# Antibody loops against a Bifidobacterium single-stranded DNA-binding protein

The target is a single-stranded DNA-binding protein from Bifidobacterium, or possibly one domain of it: MKNTVWLHGTLAQDPRYAGAGAMRVATLSVSVPYPDGQEREPVPVQARARHCDYLQREQPLKGDEIMLRGRVGRSQNGESVVIASAIALHPSTEQRRES

The starting binder is an antibody Fv: VH: DVQLQESGPSLVKPSQTLSLTCSVTGDSGVYTFWSWIRKFPGNRLEYMGYVQQNGKTYYNPSLKSRISITRDTSKNQYYLDLNSVTTEDTATYYCANLSDFYWGQGTLVTVSA VL: DIVLTQSPATLSVTPGNSVSLSCRASQSIGRYLHWYQQKSHESPRLLIKYANQRQSGIPSRFSGSGSGTDFTLSINSVETEDFGMYFCQQSYSLPVTFGGGTKLEIK

Computed backbone of the complex, before any changes:
Amino acid sequence: MKNTVWLHGTLAQDPRYAGAGAMRVATLSVSVPYPDGQEREPVPVQARARHCDYLQREQPLKGDEIMLRGRVGRSQNGESVVIASAIALHPSTEQRRES
Amino acid sequence: DVQLQESGPSLVKPSQTLSLTCSVTGDSGVYTFWSWIRKFPGNRLEYMGYVQQNGKTYYNPSLKSRISITRDTSKNQYYLDLNSVTTEDTATYYCANLSDFYWGQGTLVTVSA
Amino acid sequence: DIVLTQSPATLSVTPGNSVSLSCRASQSIGRYLHWYQQKSHESPRLLIKYANQRQSGIPSRFSGSGSGTDFTLSINSVETEDFGMYFCQQSYSLPVTFGGGTKLEIK
């Protein structure tokens, strides 16, 4: 049985950070474009521990491109979420720093 | 908004168990770690441990054999028990959510014969 | 445990002048460093989270910088309401630890 998800999209909002120690986590909302034009809810994603550290160091913002591999799991409150196992940020073509 | 309020005795005798309650009102969010922290005379802060909404706990190794943190999710209350106290446990005790940075007002507990 | 060393222990300043408070970690903690103000008989008030993110409602004269082991809280043009204790706190490793504090007092 395989539980592997690959996502390539953009952050629908700024990441939210929480927790401490082994429980440190970044919560992401990832918009994935669909060719059929149907609106879809952004995919909820958690980046835990060292993946949270990567995001906290790079500090991506809403609109930034993100690629990730993960698995379907459950959040603290029991909701379905993708738990990231690899993350890559691509610099947005839009400068997110204020100009 | 979220409010935290500590309650319990202000005076405990040595060798007894210190028991405190944290009452939480308001929307607490998704990732909640309900922590206990104490501030000793002289302004030193010590992290004691946490309980999550699902009952998972962490205890500071310095207190591991003496500390218990539990919860009653139906009452939105979180409890600290510290066994076998001594005068060194005299401190102001806070409950807190250190993910969203909410702190209670604190309650002074004096351990004295 | 990760030790946070704050310096100076006491900082005397004339209102209107600017100050910097130091917090140094015994190992790298990334940006998992938070700054609080605590006045007598009050609970800690969050000023800066994750090294450089000012909390909502905190005046812009407060700013934070640093990453890894060395962190600074800066207060531009200190006001009389700024006097009190300042603590740093790390959330990178359990147990959570706090610095010993810096007392900011009027000169």
């Amino acid at each position: 049985m395989k539980n592997t998800v690959w996502l390539h999209g953009t952050l629908a909002q700024d990441p939210r950070y929480a927790g401490a120690g082994a429980m440190r986590v970044a919560t992401l909302s990832v918009s994935v474009p669909y060719p059929d034009g149907q609106e879809r809810e952004p995919v909820p994603v958690q980046a835990r521990a060292r993946h949270c550290d990567y995001l906290q160091r790079e500090q991506p913002l809403k609109g930034d491109e993100i690629m990730l591999r993960g698995r379907v799991g459950r959040s603290q409150n029991g909701e379905s979420v993708v738990i990231a196992s690899a993350i890559a940020l691509h610099p947005s073509t839009e400068q997110r720093r204020e100009s | 908004d979220v409010q935290l309020q500590e309650s319990g005795p202000s005076l405990v005798k040595p060798s007894q168990t210190l028991s405190l309650t944290c009452s939480v009102t308001g929307d607490s969010g998704v990732y909640t770690f309900w922590s206990w922290i104490r501030k000793f005379p002289g302004n030193r802060l010590e992290y004691m441990g946490y309980v999550q909404q699902n009952g998972k706990t962490y205890y500071n190794p310095s207190l591991k054999s003496r500390i218990s943190i539990t919860r009653d999710t139906s009452k939105n209350q979180y409890y600290l028990d510290l066994n076998s106290v001594t005068t060194e446990d005299t401190a102001t005790y806070y409950c807190a959510n250190l993910s969203d940075f909410y702190w209670g007002q604190g309650t002074l507990v004096t351990v004295s014969a | 445990d990760i030790v946070l060393t704050q310096s100076p222990a006491t900082l005397s300043v004339t209102p209107g002048n600017s100050v910097s408070l130091s917090c140094r970690a015994s190992q790298s903690i990334g940006r998992y460093l938070h700054w609080y103000q605590q006045k007598s008989h009050e609970s800690p008030r969050l000023l800066i989270k994750y090294a450089n993110q000012r909390q909502s409602g905190i005046p812009s004269r407060f700013s934070g910088s640093g990453s890894g082991t060395d962190f600074t809280l800066s207060i531009n043009s200190v006001e009389t309401e700024d006097f009190g204790m300042y603590f740093c706190q790390q959330s990178y490793s359990l147990p959570v630890t706090f610095g010993g504090g810096t007392k900011l007092e009027i000169k």

Numbering runs sequentially along each chain, without an antibody numbering scheme. The target surface of interest includes a strand bearing Y17 and A18, which leads into a loop of small residues, G19, A20 and G21, followed by M23 and R24. It also takes in V25, T27 and Q46 on strands, Q76 and N77 in a loop, and a helix carrying C52, D53, Q56 and R57, with Q59 just beyond.

The structures and binding effects here are a prediction model's plausible estimates, and none has been measured. Each design is built on the current lead and compared with it.

## The loops of the starting Fv

The starting Fv is the current lead. It has no reliably predicted position on the target, so its residues have no contacts we can trust.

The first design combines heavy-chain F33S and Q52N with light-chain S91L, shrinking side chains in CDR-H1 and CDR-H2 while enlarging one in CDR-L3. It ranks lower. Its placement is also uncertain, leaving no contacts to explain the drop.

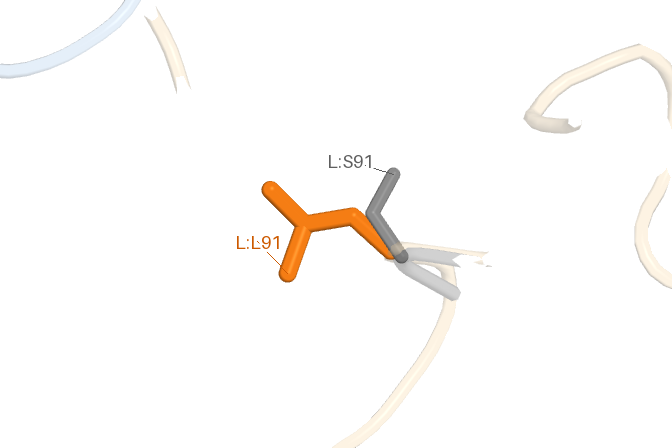
Light-chain S91L, with the old binder laid onto the new pose and no target residue near enough to draw; close-ups show old side chains in gray, new ones in orange and target residues in blue. Only one of the repeated predictions is pictured each time, with dashes for its possible hydrogen bonds; only those that persist from model to model count as bonds in the text.

Next, heavy-chain S99F and D100M make CDR-H3 more hydrophobic, while light-chain Y32M exchanges a ring for a flexible side chain. The predicted effect is negative, and the added nonpolar surface brings no settled pose.

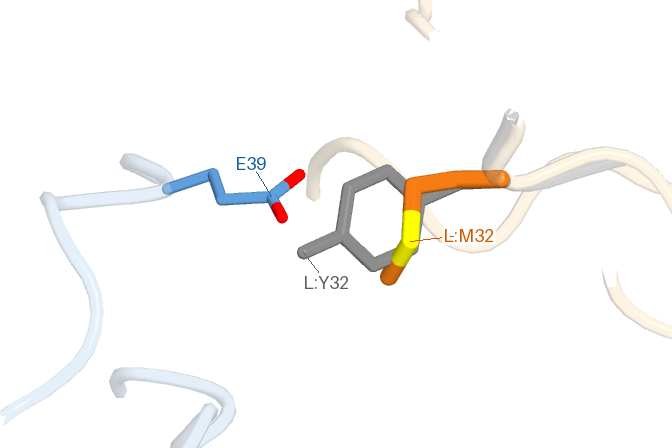
Light-chain Y32M and target E39, with the old binder laid onto the new pose.

Heavy-chain Y31F removes a hydroxyl, and light-chain L94G removes a whole side chain. The calculation disfavors the pair. Docking remains too uncertain to say why.

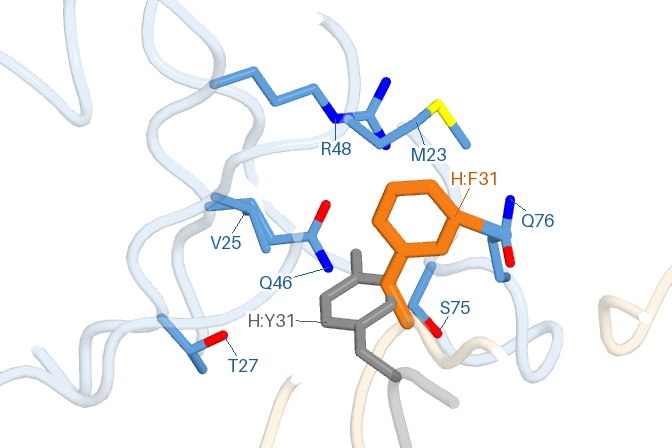
Heavy-chain Y31F, with target residues including V25, Q46 and Q76.

Heavy-chain F33K trades an aromatic ring for a positive charge, alongside heavy-chain Q52L, which makes an amide position nonpolar. This design ranks lower too, again without a dependable interface.

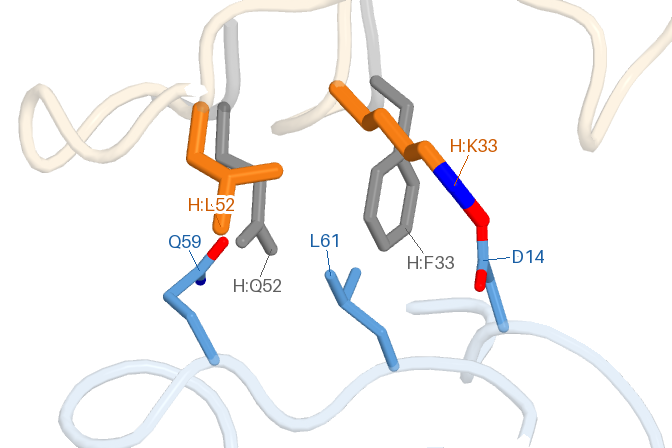
Heavy-chain F33K and Q52L, with target D14, Q59 and L61 and the old binder laid onto the new pose.

Light-chain Y50M and V96L put aliphatic replacements into CDR-L2 and CDR-L3. The predicted effect is negative, with the placement still unresolved. The starting Fv remains the current lead.

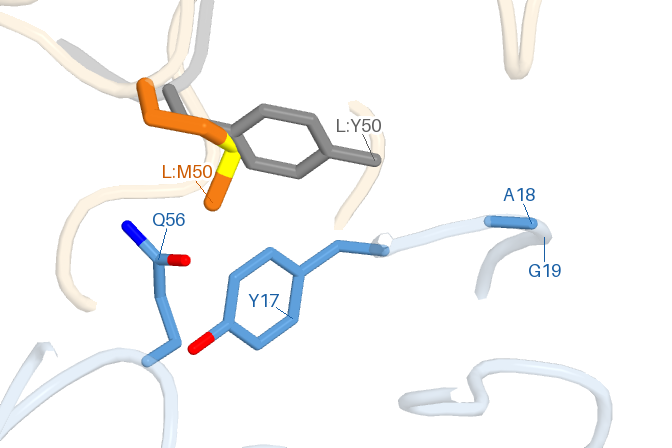
Light-chain Y50M, with target Y17, A18, G19 and Q56.

## CDR-H1 and its neighbors

Heavy-chain Y31E and light-chain S93D introduce carboxylates at two positions with no established contacts. The design ranks far higher and becomes the current lead.

There is now an interface to read. Heavy-chain E31 lies against target V25, Q46 and Q76, hydrogen bonding to Q46 and to the backbone of Q76. Glutamate plausibly suits this spot because its methylenes can rest on nonpolar surface while its carboxylate accepts bonds from amide groups. Light-chain D93 only grazes target A20 and G21. The contacts point toward E31 as the larger contributor, although the two mutations are not tested separately.

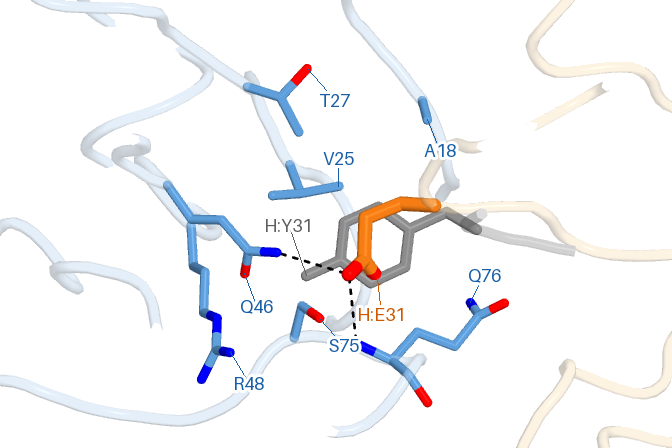
Heavy-chain Y31E, with target residues including V25, T27, Q46 and Q76.

Heavy-chain E31I replaces that glutamate, and heavy-chain Q52A shortens a glutamine resting against target Q76. The calculation strongly disfavors this design. I31 retains only target V25, and A52 makes no consistent contact. Heavy-chain T32 and Q53 also lose their backbone hydrogen bonds to target Q76. The likely lesson is that these loops grip the glutamine together, and that nonpolar contact with the valine is a poor substitute.

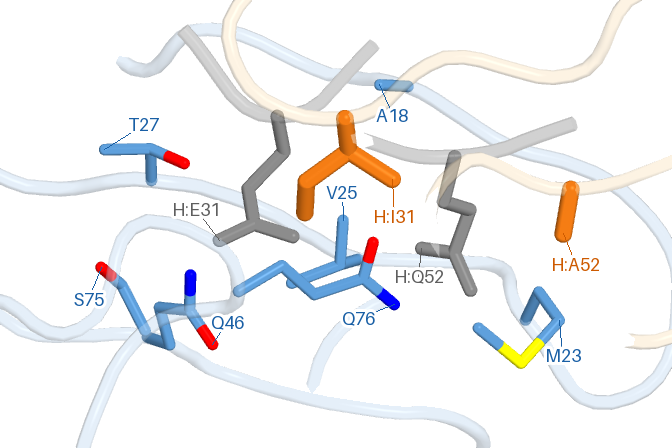
Heavy-chain E31I and Q52A, with target residues including V25, Q46 and Q76.

## CDR-H3 and the surrounding loops

The next design carries heavy-chain V30G and S99W with light-chain G30I. In the current lead, heavy-chain V30 brushes target R16, S99 contacts target A18 and bonds to the G19 backbone, and light-chain G30 has no steady partner. The predicted effect is positive, and all three mutations are carried forward.

Light-chain I30 now reaches D53 and R57 on the target helix. Heavy-chain W99 covers target A18 and G19 and keeps the backbone bond, while heavy-chain G30 stays peripheral. The hydrogen bonds around target Q76 rearrange, with heavy-chain Q52 gaining one as T32 and Q53 lose theirs. Extra buried surface may explain the gain, but no single mutation can claim it.

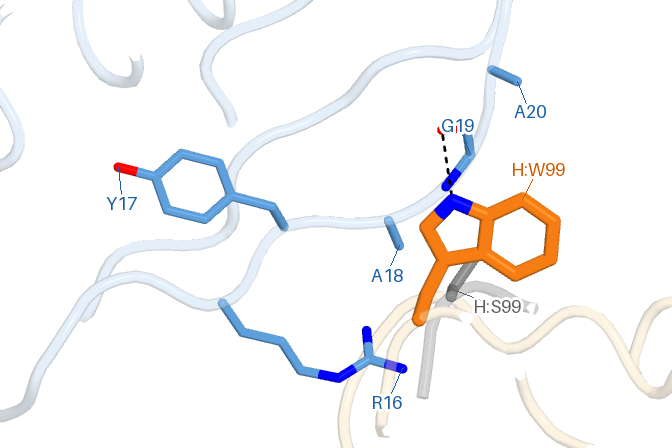
Heavy-chain S99W, with target R16, Y17, A18, G19 and A20.

Heavy-chain W99R replaces the tryptophan on target A18 and G19, together with heavy-chain Q53G at a residue lightly touching target N77. This design ranks lower. G53 has no stable contact, and R99 sits close to the like charge of target R16. Heavy-chain D100 loses its salt bridge to that arginine, and heavy-chain F33 leaves target A18. Repulsion in this pose could contribute, as could a more flexible CDR-H2.

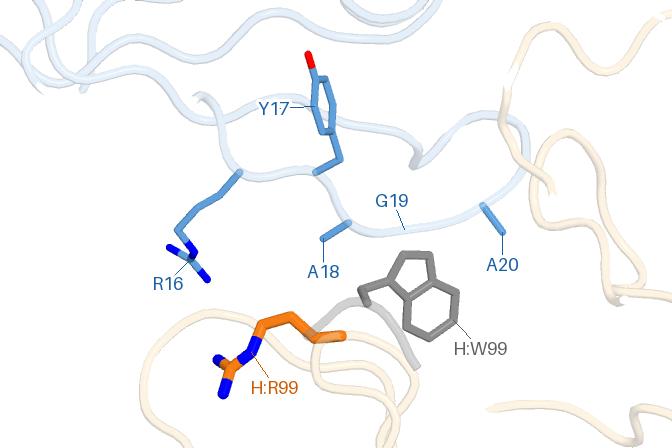
Heavy-chain W99R, with target R16 and the stretch from Y17 to A20.

Heavy-chain W99R appears again, now with light-chain S91T, where the serine skims target G19 and A20. The calculation favors this combination, which becomes the current lead.

Here R99 rests against target A18, with no close approach to R16 apparent. Heavy-chain E31 regains its packing against target Q46, and T32 bonds to target Q76 through both backbone and side chain, although the heavy-chain D100 salt bridge is again lost. Light-chain T91 touches the target loop only lightly. Arginine at heavy-chain 99 therefore seems to depend on its context, and cannot by itself account for either result.

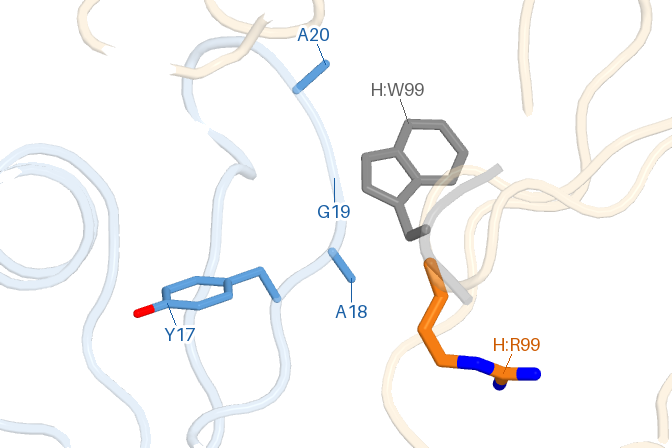
Heavy-chain W99R, with target Y17, A18, G19 and A20.

## The light chain and the target helix

Light-chain I30N and Y32N place small amides in CDR-L1. The isoleucine lies on target D53 and R57. The tyrosine contacts target R24, C52, D53 and Q56, hydrogen bonding to both the side chain and backbone of D53. The predicted effect is strongly negative.

Both asparagines make only glancing contact, and light-chain R31, between them, loses its bonds to the backbone of target Q56 and R57. New contacts from CDR-L3 do not compensate. The asparagines probably lack the bulk to keep the loop seated on the helix.

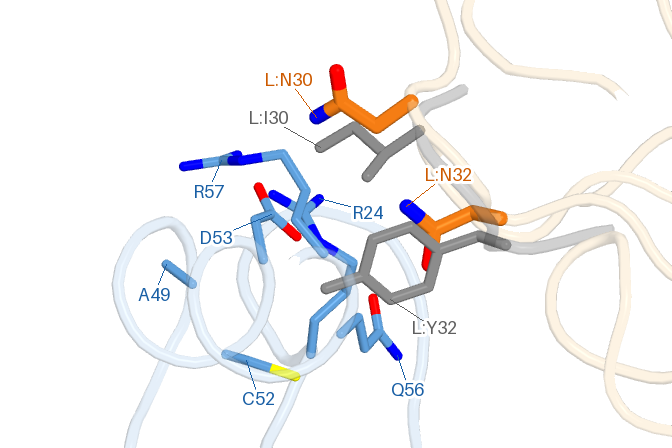
Light-chain I30N and Y32N, with target residues including R24, D53, Q56 and R57.

Light-chain Y32F removes the hydroxyl from that same tyrosine. With it come heavy-chain Y50F, at a residue grazing target M23, and light-chain L94T, at one resting on target A20 and G21. The ranking is essentially unchanged, and the current lead stays.

Light-chain F32 keeps the tyrosine's packing partners without its hydrogen bonds. Heavy-chain F50 settles against target M23, while light-chain T94 retains only target A20. This suggests that the ring at light-chain 32 matters more than its hydroxyl, although gains elsewhere could mask a cost.

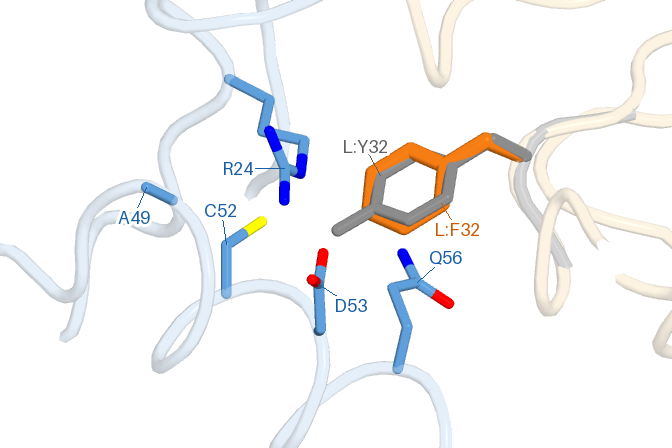
Light-chain Y32F, with target R24, A49, C52, D53 and Q56.

Light-chain Y32R and Y50R exchange two rings for positive charges, the first on the helix and the second against target Y17 and Q56. The design ranks far lower.

The pose shifts. Light-chain R32 contacts target Q56 and bonds to the G19 backbone, forming no salt bridge with D53, and light-chain R50 keeps only target Y17. Backbone bonds from light-chain R31 to the helix and from heavy-chain L98 to target G19 disappear. Flexible arginines appear unable to replace the flat rings, and the positive charge of target R24 may be a further obstacle.

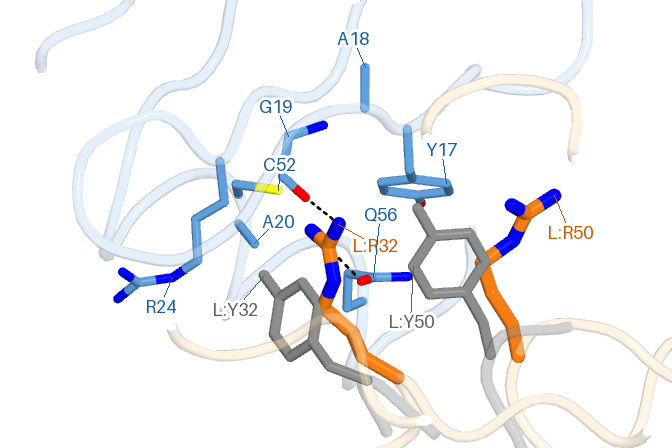
Light-chain Y32R and Y50R, with target residues including Y17, G19, R24 and Q56.

## Contacts from both chains

Heavy-chain G30V and light-chain T91S restore starting residues, while heavy-chain E31F replaces the glutamate bonded to target Q46 and Q76. Heavy-chain G30 has only faint contact with target Q76 and N77, as does light-chain T91 with G19 through G21. The calculation disfavors the design.

Heavy-chain V30 now packs against target N77, and light-chain S91 gains a backbone bond to target G21. Heavy-chain F31, however, touches only target Q76, and neighboring T32 loses its bonds to that residue. As with isoleucine, the missing carboxylate is a plausible cause.

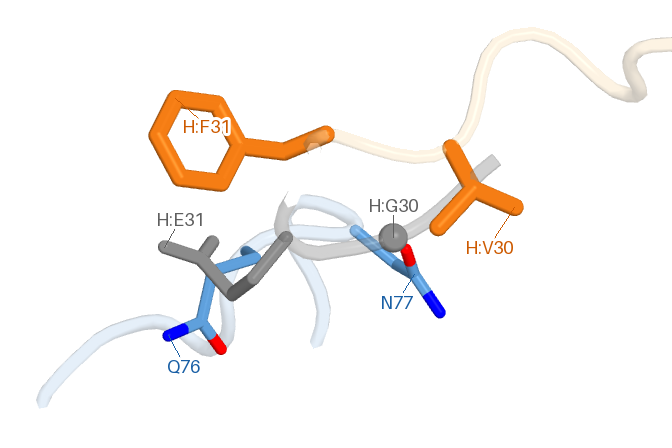
Heavy-chain E31F and G30V, with target Q76 and N77 and the old binder laid onto the new pose.

Heavy-chain R99S shortens the arginine lying on target A18, paired with light-chain T91S at the edge of the target's glycine-rich loop. Here the predicted effect is negative. Heavy-chain S99 keeps target A18 and adds a bond to the G19 backbone, and light-chain S91 touches much what threonine did. These local contacts do not explain the decline. The losses lie in CDR-H1, where E31 no longer packs against target V25 and Q46 and T32 drops a bond to target Q76, so the effect may be indirect.

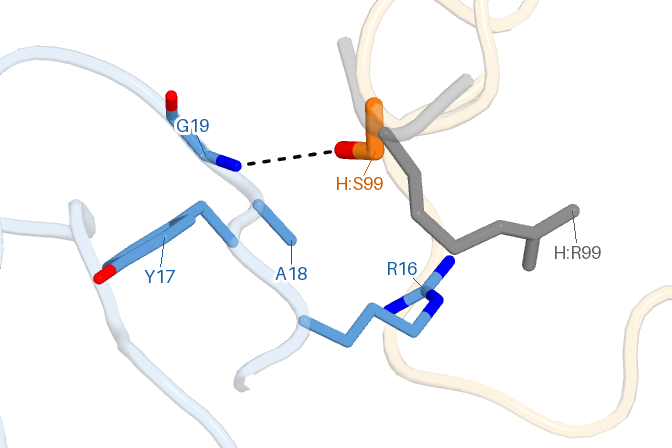
Heavy-chain R99S, with target R16, Y17, A18 and G19.

Light-chain Y32P replaces the ring spanning target R24 and the helix, and light-chain Y50F removes the hydroxyl from the tyrosine on target Y17 and Q56. This design ranks much lower. P32 scarcely reaches target Q56, and F50 keeps only Y17. Light-chain R31 and N52 lose bonds to target R57 and Q59, respectively, though light-chain Y92 gains one to D53. Proline both removes the ring and constrains the backbone, making it the likelier cause, but Y50F may contribute.

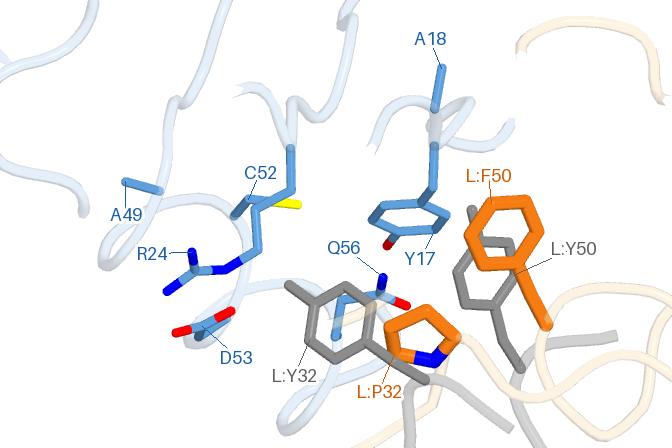
Light-chain Y32P and Y50F, with target residues including Y17, R24, D53 and Q56.

## The whole interface

The best design overall is the lead established by heavy-chain W99R with light-chain S91T. Relative to the start, it carries heavy-chain V30G, Y31E and S99R and light-chain G30I, S91T and S93D. It ranks far above the starting Fv, and its interface is confidently predicted.

Its sequence is: VH: DVQLQESGPSLVKPSQTLSLTCSVTGDSGGETFWSWIRKFPGNRLEYMGYVQQNGKTYYNPSLKSRISITRDTSKNQYYLDLNSVTTEDTATYYCANLRDFYWGQGTLVTVSA VL: DIVLTQSPATLSVTPGNSVSLSCRASQSIIRYLHWYQQKSHESPRLLIKYANQRQSGIPSRFSGSGSGTDFTLSINSVETEDFGMYFCQQTYDLPVTFGGGTKLEIK

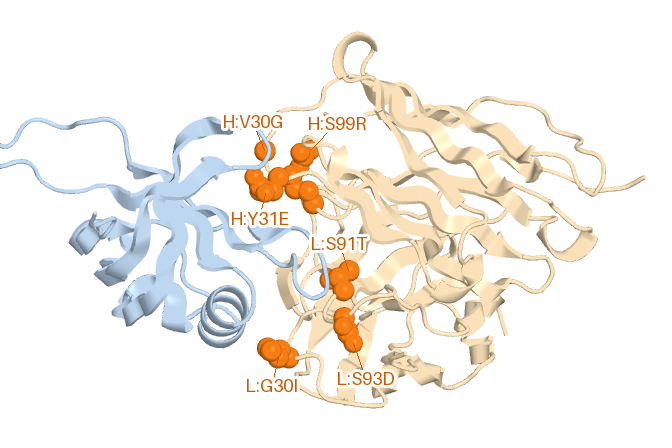
The final complex, with the target in pale blue, the binder in pale orange and side chains that differ from the start as orange spheres.

The predictions favor a polar grip around target Q46 and Q76. Glutamate at heavy-chain 31 supplies both packing and hydrogen bonds, supported by heavy-chain T32, Q52 and Q53. Designs with isoleucine or phenylalanine in its place rank lower.

On the target helix, they favor bulk: isoleucine at light-chain 30 and an aromatic ring at light-chain 32, where tyrosine and phenylalanine both appear acceptable. Light-chain R31 bonds to the helix backbone, and light-chain Y50 covers target Y17 and Q56.

The target's stretch from A18 to G21 offers close packing and exposed backbone. Heavy-chain F33 and light-chain L94 lie against it, while heavy-chain L98 and light-chain Y92 make backbone-to-backbone bonds. Arginine at heavy-chain 99 is favored in combination with threonine at light-chain 91, in a pose that keeps it from crowding target R16.

The substitutions to avoid are hydrophobic replacements for heavy-chain E31 and asparagine, arginine or proline at light-chain 32. Each was tried alongside other mutations, but the pattern is consistent: predicted binding suffers when either the polar grip or the aromatic contact is given up.